Side-chain changes in a nanobody directed at a Faecalicoccus tail assembly chaperone

The target was a tail assembly chaperone from Faecalicoccus, or possibly one domain of it, with the sequence: MKAIELTINGEVYKLVAGFGFLREINSKAKVQLDDIKQEKKVGMTLYFASLIDGDVEALADVIDMLNKGQTPRLKRSDVEDYIVDDDTDIDALFKTVIDFLSQANVSKKAMETLRGTMDQSKANQ

The starting binder was a nanobody (VHH) of 115 residues: QVQLQESGGGLVQPGGSLRLSCAASGSISSFPVMGWYRQPPGKQREWVATIIITGNIYYADSVKGRFAISRDNAKNTVYLQMNDLKPEDTAVYYCNAVRVGSESWGQGTQVTVSS

In silico complex, binder last:
Amino acid sequence: MKAIELTINGEVYKLVAGFGFLREINSKAKVQLDDIKQEKKVGMTLYFASLIDGDVEALADVIDMLNKGQTPRLKRSDVEDYIVDDDTDIDALFKTVIDFLSQANVSKKAMETLRGTMDQSKANQ
Amino acid sequence: QVQLQESGGGLVQPGGSLRLSCAASGSISSFPVMGWYRQPPGKQREWVATIIITGNIYYADSVKGRFAISRDNAKNTVYLQMNDLKPEDTAVYYCNAVRVGSESWGQGTQVTVSS
């Protein structure tokens, strides 16, 4: 599955999991990762692990990156406002994005590996 | 936010070993990327090692084969085993934890390698 739609405040936005999305992750995962020549793997891990762990900053970033290059273009501030709105079903929003990344060709293997690692870590607690 | 506390630094002879610990006040599973940096006297802070939640590990060339980073999720602790220490390893060592939109640093622990 390459694309899904997300409705925010009555407007429909396209989320696309392609190479543009991978480039955005690399662009955003910079700080200590500039010293690591494997920043694509580490960057995907940073965002996807944070997303699975329920990090709303990661949720906002991932939605923004998935919509980049699409029309209409979702403003980052609109994603943030939607997330903090008490009427938003935040659990459903996380599930929609996580399920999409788990099915998309560019991300599903990373998601499978990461979920297995995180599930095993929690089970051993 | 998480608070990080380094320990295990000290004075050691060349060729010696030290094990640094970085204890976190909260779950390190919320921080997919953790690592160690060091600041030698009069120099800029430099990267030493990184461990990510998937188990992948990365080292600076200067420490490969001598240092080993690890994490213990049950203890919320990251370690740096430093073997075959050299005078150029003398530095304040900092632990670092990274998640989206946030990073935390410890206060540092002094490692001095001197004959």

The site was largely helical, and combined nonpolar target residues such as Val42, Leu46 and Ala49 with the acidic Asp53 and Glu57 and a loop bearing Asp35, Ile36 and Gln38. All three of the nanobody's complementarity-determining regions (CDRs) met it, as did part of the framework. Residues are numbered sequentially along each chain, without an antibody numbering scheme.

Every structure was predicted and every binding outcome inferred from those predictions, with nothing measured. Each design was made from, and compared with, the best one so far, termed the template.

1. Thr54Lys, in CDR2, was predicted to give a worse binder. The threonine had only grazed target Thr45, Leu114 and Thr117, and with lysine the nanobody could not be placed reliably. A long, charged side chain may have been unsuited to this uncharged patch.

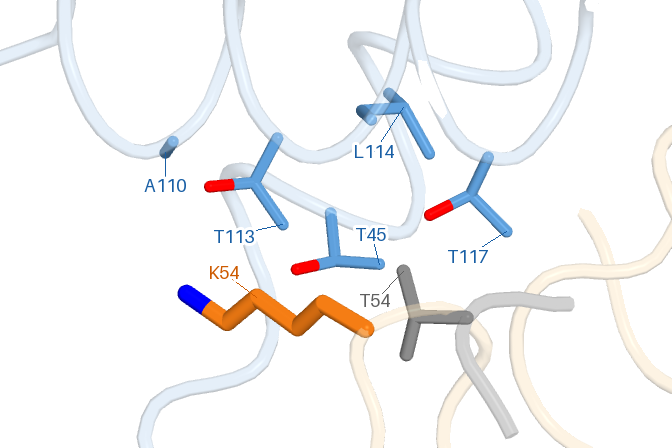
Thr54Lys, with the old side chain in gray, the new one in orange and target residues, including Thr45, Leu114 and Thr117, in blue. In every panel, a dashed line is a polar contact in that particular model; the text goes by what most predictions agree on, which may be fewer bonds.

2. The modelled effect of Val33Thr, in CDR1, was to weaken binding. The valine had rested against target Leu46, whereas the variant yielded no dependable complex. Because threonine resembles valine in shape, the likely cost lay in placing a hydroxyl against a nonpolar surface.

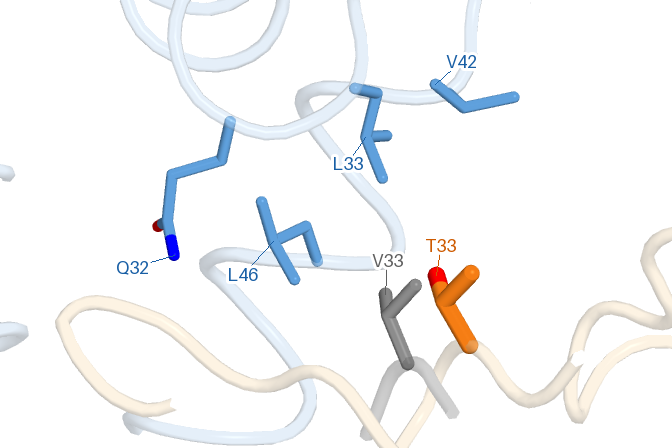
Val33Thr beside target Gln32, Leu33, Val42 and Leu46.

3. Set against the template, Thr54Val was about equal in predicted binding. Valine turned a glancing contact into packing against target Thr113 and Leu114, while elsewhere binder Val33 gained target Leu33 and binder Val100 lost target Glu57. Position 54 thus appeared to accept a small, uncharged residue with or without a hydroxyl. The change was not retained.

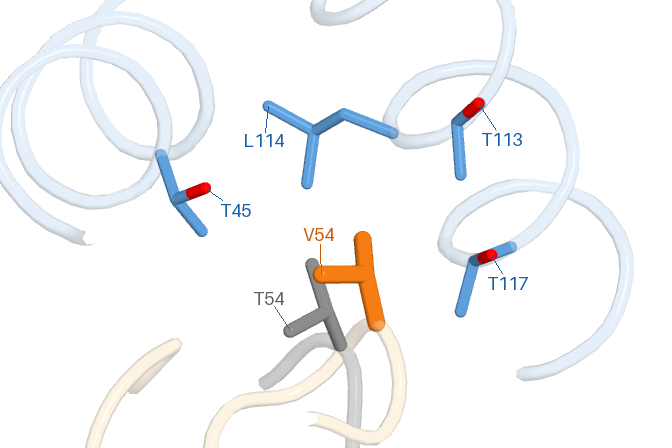
Thr54Val beside target Thr45, Thr113, Leu114 and Thr117.

4. Pro32Trp with Ile53Leu was predicted to give a far worse binder. Pro32 in CDR1 had lain against target Leu46 and Ala49, and Ile53 in CDR2 had brushed target Ala49, Leu114 and Met118, among others. No credible binding arrangement emerged. Tryptophan may have crowded the helical surface, although its effect could not be separated from that of leucine.

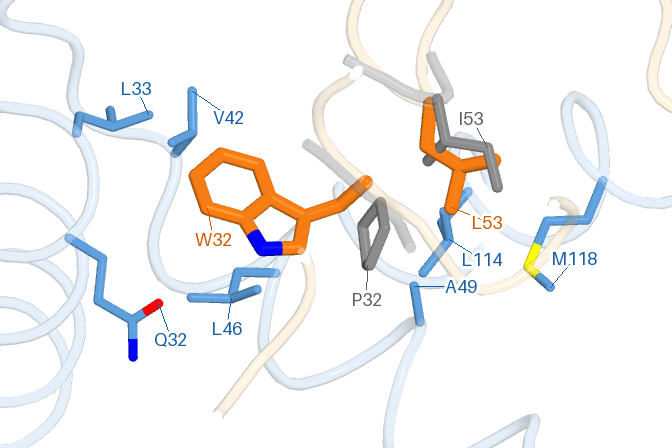
Pro32Trp and Ile53Leu with target residues including Leu46, Ala49, Leu114 and Met118.

5. The computed effect of Val100Pro, in CDR3, was to strengthen binding. Proline kept the valine's contacts with target Leu46, Tyr47 and Ser50 but gave up Glu57 and Ala58, and binder Pro32 now reached target Thr45. Since proline restricts the backbone, it may have held the loop in a suitable shape. This design became the template.

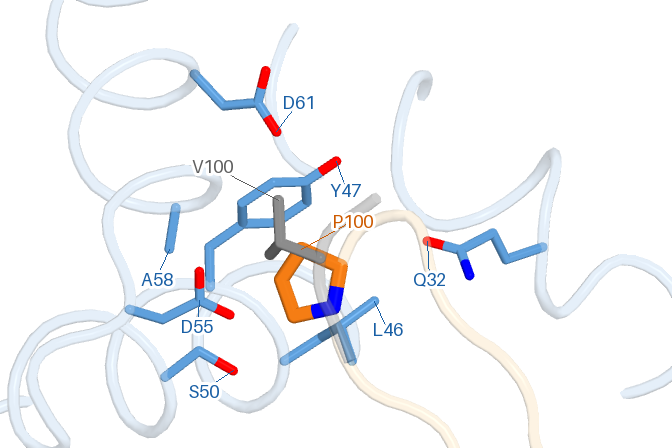
Val100Pro with target residues including Leu46, Tyr47 and Ser50.

6. Compared with the new template, Thr50Ile with Ser102Gly was inferior in predicted binding. Position 50 in CDR2 still met target Ile36, and position 102 in CDR3 still skimmed target Gln32. However, hydrogen bonds were lost from binder Ser27 to target Gln125 and from the binder's Gly101 backbone to target Gln32. A second consecutive glycine may have loosened CDR3, but neither change was tested alone.

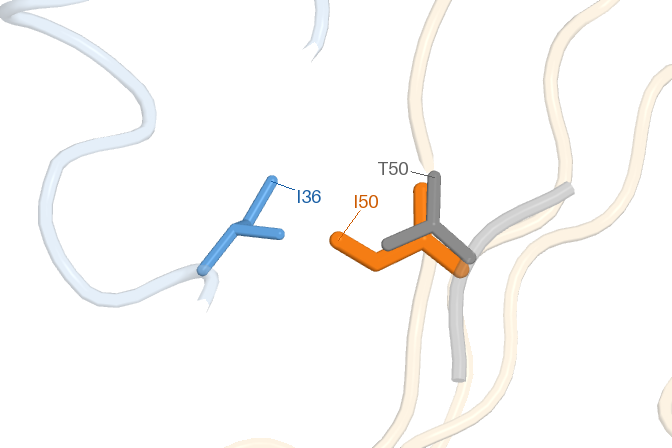
Thr50Ile beside target Ile36.

7. Thr50Ile with Ile53Lys was expected to bind far worse. Thr50 had contacted target Ile36 and Ile53 had lain loosely by target Leu114 and Met118, but the variant's position on the target was uncertain. Ile50 had allowed a defined complex in design 6, which cast suspicion on the lysine's charge in largely nonpolar surroundings.

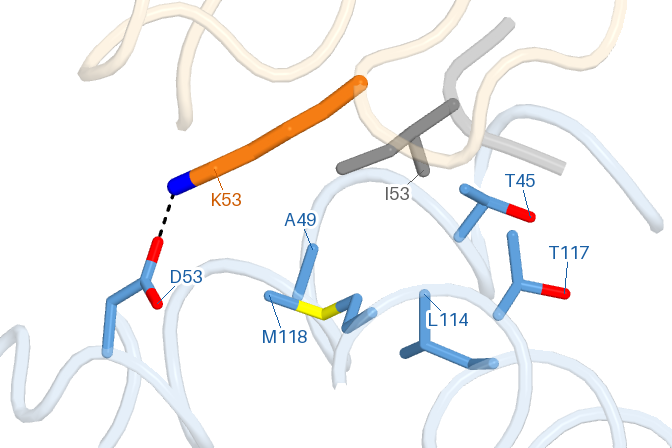
Ile53Lys with target residues including Ala49, Asp53, Leu114 and Met118.

8. Together, Pro32Trp and Ile53Tyr greatly weakened predicted binding. Large aromatic rings replaced both the proline seated on target Thr45, Leu46 and Ala49 and the nearby isoleucine, and no reliable complex was obtained. As in design 4, crowding was plausible but could not be assigned to either position.

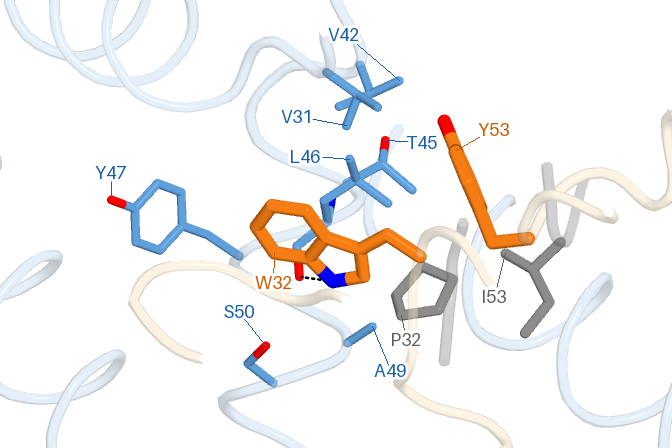
Pro32Trp and Ile53Tyr with target residues including Thr45, Leu46 and Ala49.

9. Set against the template, the CDR2 pair Ile52Leu and Tyr58Asp was superior in modelled binding. Leucine extended the contact at position 52 from target Thr45 to Lys41 and Val42 as well. Aspartate kept target Gln38 and exchanged Val42 for Lys37, which also met binder Trp47 and formed a salt bridge with binder Asp61. Better nonpolar fit and negative charge near a lysine could each have helped, and both changes were carried forward.

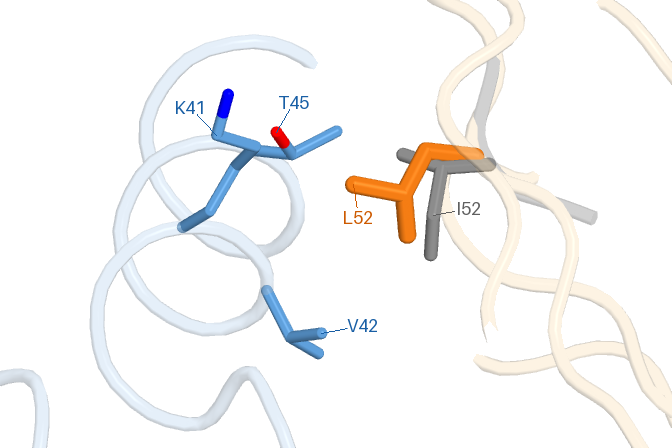
Ile52Leu beside target Lys41, Val42 and Thr45.

10. Ser29Leu with Gly101Arg was predicted to give a better binder. In CDR1, leucine settled against target Ser121, which serine had scarcely reached. In CDR3, arginine preserved the backbone hydrogen bond to target Gln32 and added salt bridges to target Glu57 and Asp61. These attractions may have outweighed its closeness to the positive target Arg76, although the share due to each change was unresolved. Both entered the template.

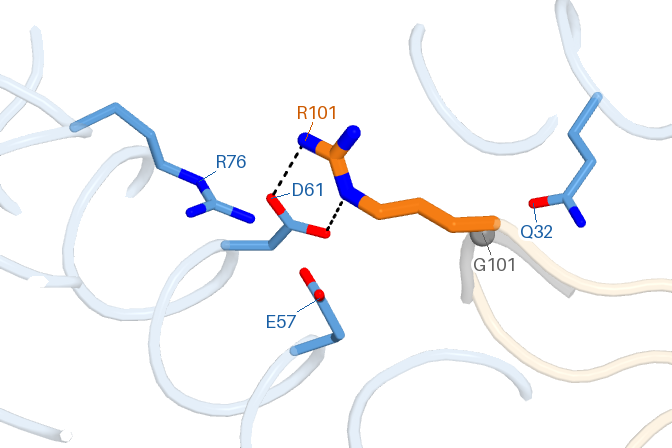
Gly101Arg beside target Gln32, Glu57, Asp61 and Arg76.

11. The joint effect of Asn56Asp and Arg99Thr was to weaken computed binding severely. Position 56 in CDR2 traded a contact with target Glu39 for a salt bridge to Lys41. In CDR3, threonine kept the backbone hydrogen bond to target Gln32 but lacked the arginine's salt bridges to target Asp53 and Asp55, and binder Arg101 lost its own bond to Gln32. The new ion pair apparently did not compensate.

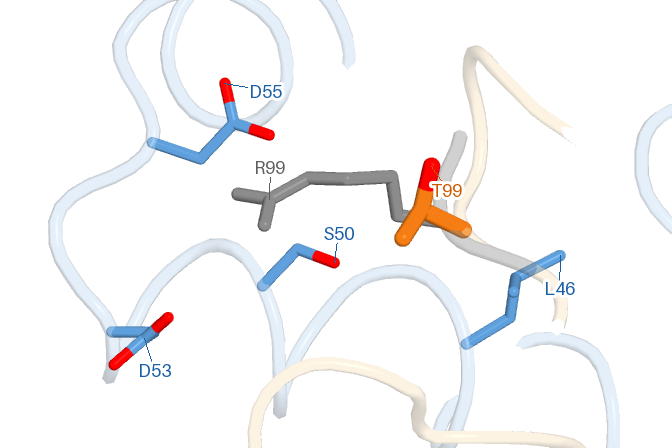
Arg99Thr beside target Leu46, Ser50, Asp53 and Asp55.

12. Relative to the template, Ile53Tyr with Glu103Leu was far inferior in predicted binding. Tyrosine kept the isoleucine's contact with target Met118 and added Leu114, while position 103 in CDR3 remained marginal to target Gln32. Binder Arg99 lost its packing against target Asp55, but other CDR3 contacts were gained. The contacts did not explain so large a decline.

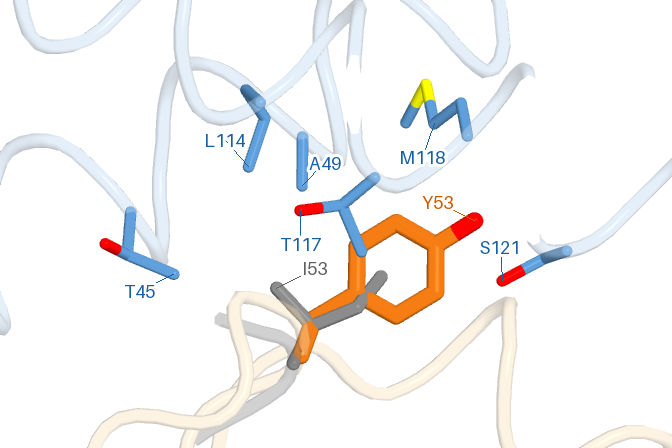
Ile53Tyr with target residues including Ala49, Leu114 and Met118.

13. Leu52Gly with Arg99Leu was predicted to give a far worse binder, for which no trustworthy arrangement was found. Glycine removed the side chain lying against target Glu39, Val42 and Thr45, and leucine could not reproduce the arginine's salt bridges to target Asp53 and Asp55. Both CDR2 and CDR3 probably lost support.

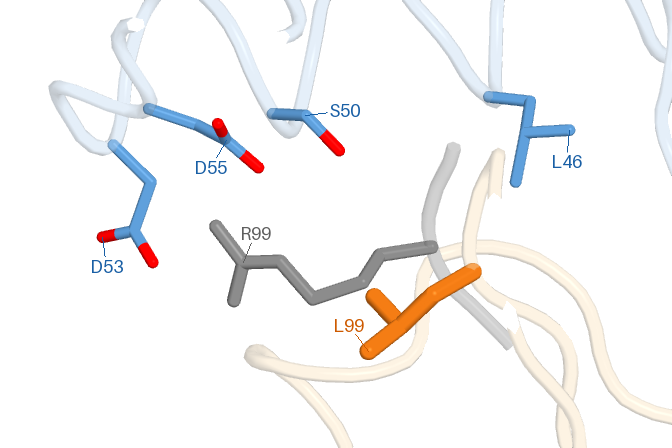
Arg99Leu beside target Leu46, Ser50, Asp53 and Asp55.

14. In combination, Ile57Asp and Ser102Tyr strengthened modelled binding, and both were kept. Each lay at the margin of the interface: position 57 in CDR2 shifted its faint contact from target Glu39 to Gln38, and position 102 still only grazed target Gln32. Binder Arg99 lost its salt bridge to target Asp53 and its packing against Asp55, though it remained paired with the latter by charge. The improvement had no evident source in the contacts.

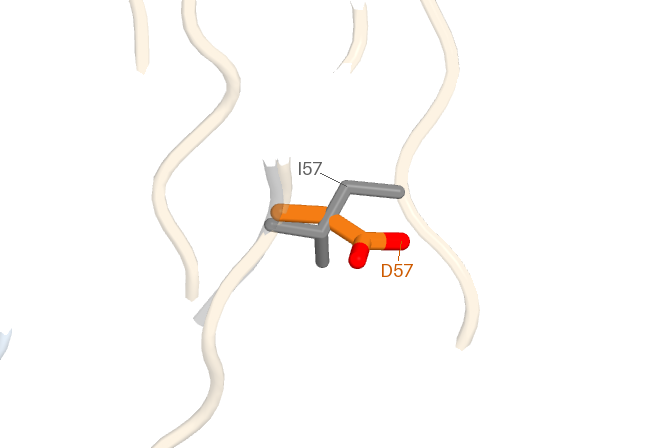
Ile57Asp, with no target residue near enough to be drawn.

15. Set against this template, Leu29Trp with Ile53Arg was far inferior in computed binding. Tryptophan spread from target Ser121 onto Thr117 and Met118, while arginine left Met118 for target Ala49 and a salt bridge with target Asp53. Hydrogen bonds from binder Ser30 to target Asp53 and from binder Asn73 to target Ser121 disappeared. The larger side chains may have displaced interactions more useful than those they created.

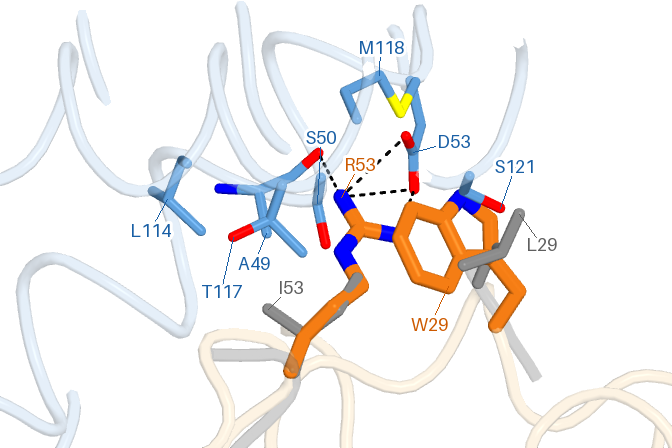
Leu29Trp and Ile53Arg with target residues including Ala49, Asp53, Met118 and Ser121.

16. Arg99Gln was expected to give a worse binder. Glutamine retained the backbone hydrogen bond to target Gln32 but, being neutral, could not form the salt bridge to target Asp55. This single change isolated position 99 and suggested that its positive charge mattered, consistent with designs 11 and 13.

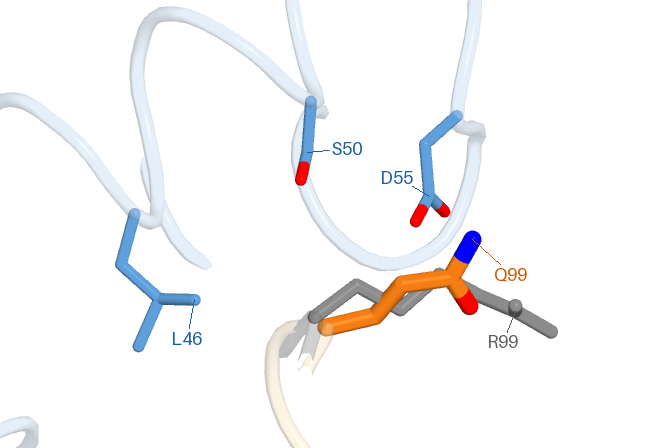
Arg99Gln beside target Leu46, Ser50 and Asp55.

17. The predicted effect of Val33Trp was to weaken binding greatly. Where valine had fitted against target Leu46, the much larger indole left the complex without a well-defined geometry. Taken with design 2, this suggested that position 33 needed a side chain both compact and nonpolar.

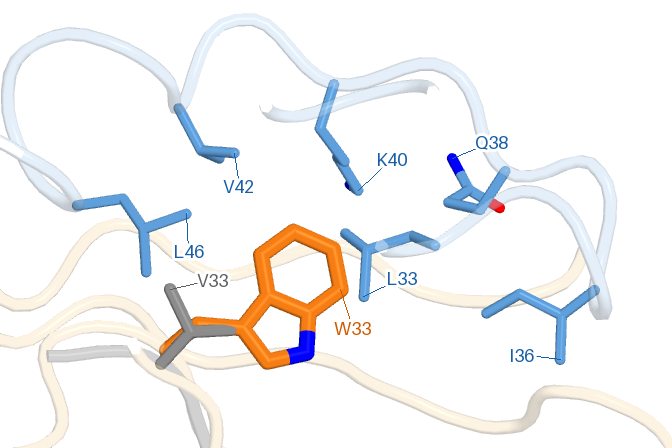
Val33Trp with target residues including Leu33, Ile36, Val42 and Leu46.

18. Compared with the template, Asp58Tyr with Tyr102Ser, which restored two starting residues, was inferior in modelled binding. Position 58 moved from target Gln38 to Val42, Ser102 made a backbone hydrogen bond to target Gln32, and binder Arg99 regained its salt bridge to target Asp53. These gains left the decline unexplained, although removing negative charge near target Lys37 may have contributed.

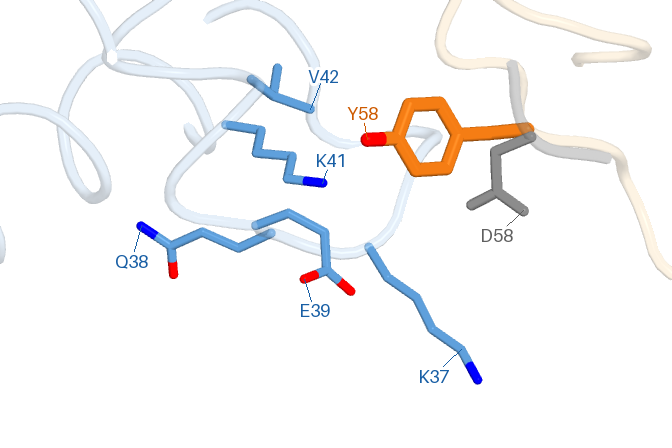
Asp58Tyr with target residues including Lys37, Gln38 and Val42.

19. Tyr102Arg was predicted to be a roughly neutral change and was not adopted. Whereas tyrosine had hardly met target Gln32, arginine formed a salt bridge with target Glu57, but binder Arg101 ceased to pack against that glutamate. The adjacent arginines may simply have shared a partner that was already engaged.

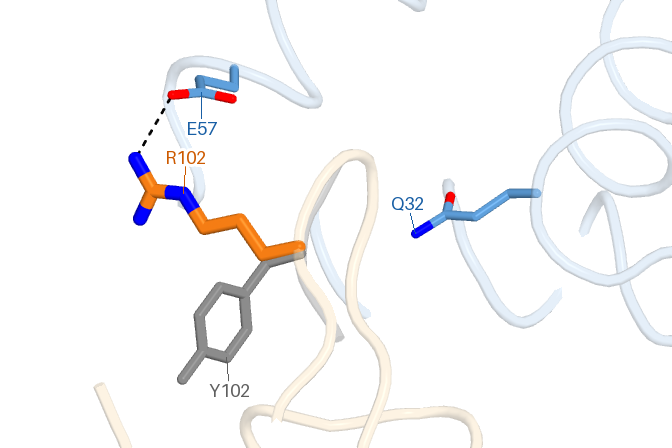
Tyr102Arg beside target Gln32 and Glu57.

The best design overall was design 14, which carried Ser29Leu, Ile52Leu, Ile57Asp, Tyr58Asp, Val100Pro, Gly101Arg and Ser102Tyr. Its interface was modelled with confidence, and its predicted binding was far better than that of the starting nanobody. Its sequence was: QVQLQESGGGLVQPGGSLRLSCAASGSILSFPVMGWYRQPPGKQREWVATILITGNDDYADSVKGRFAISRDNAKNTVYLQMNDLKPEDTAVYYCNAVRPRYESWGQGTQVTVSS

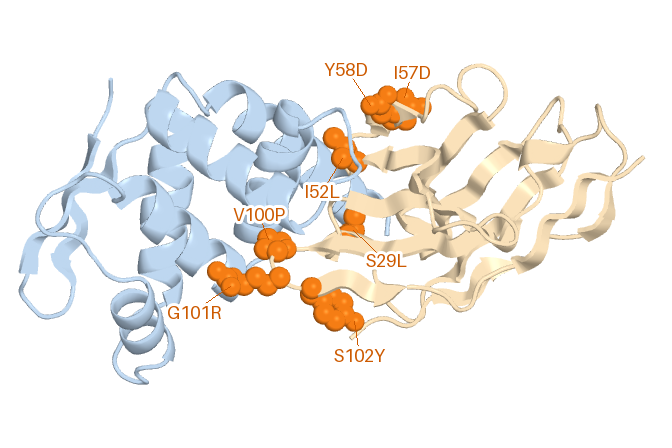
The whole final complex, with the target in pale blue, the binder in pale orange and the side chains that differ from the start as orange spheres.

Taken together, the predictions favored compact nonpolar side chains around target Leu46, supplied by binder Pro32, Val33 and Pro100, the last two supported by single changes. Beside this core, binder Leu52 covered target Lys41, Val42 and Thr45, binder Ile53 met target Met118, and binder Trp47 and Thr50 lay against target Ile36. Binder Leu29 and Asn73 contacted target Ser121, and binder Ser30 hydrogen-bonded to target Asp53.

Around the core, the predictions favored complementary charge. In CDR3, Arg99 paired with target Asp55 and Arg101 with target Glu57 and Asp61, while both backbones bonded to target Gln32. The binder's acidic Asp58 and Asp61 faced the target loop bearing Lys37 and Gln38. Of these charges only that at position 99 was tested alone, and the changes retained at binder positions 29, 52, 57, 58, 101 and 102 were favored only as members of pairs.

The predictions disfavored a polar or bulky residue at binder position 33, lysine at 54 and loss of the arginine at 99. They also disfavored every design that replaced binder Pro32, Thr50 or Ile53, although each carried a second change. Extra contacts and salt bridges did not by themselves improve predicted binding, particularly where they came at the expense of existing ones.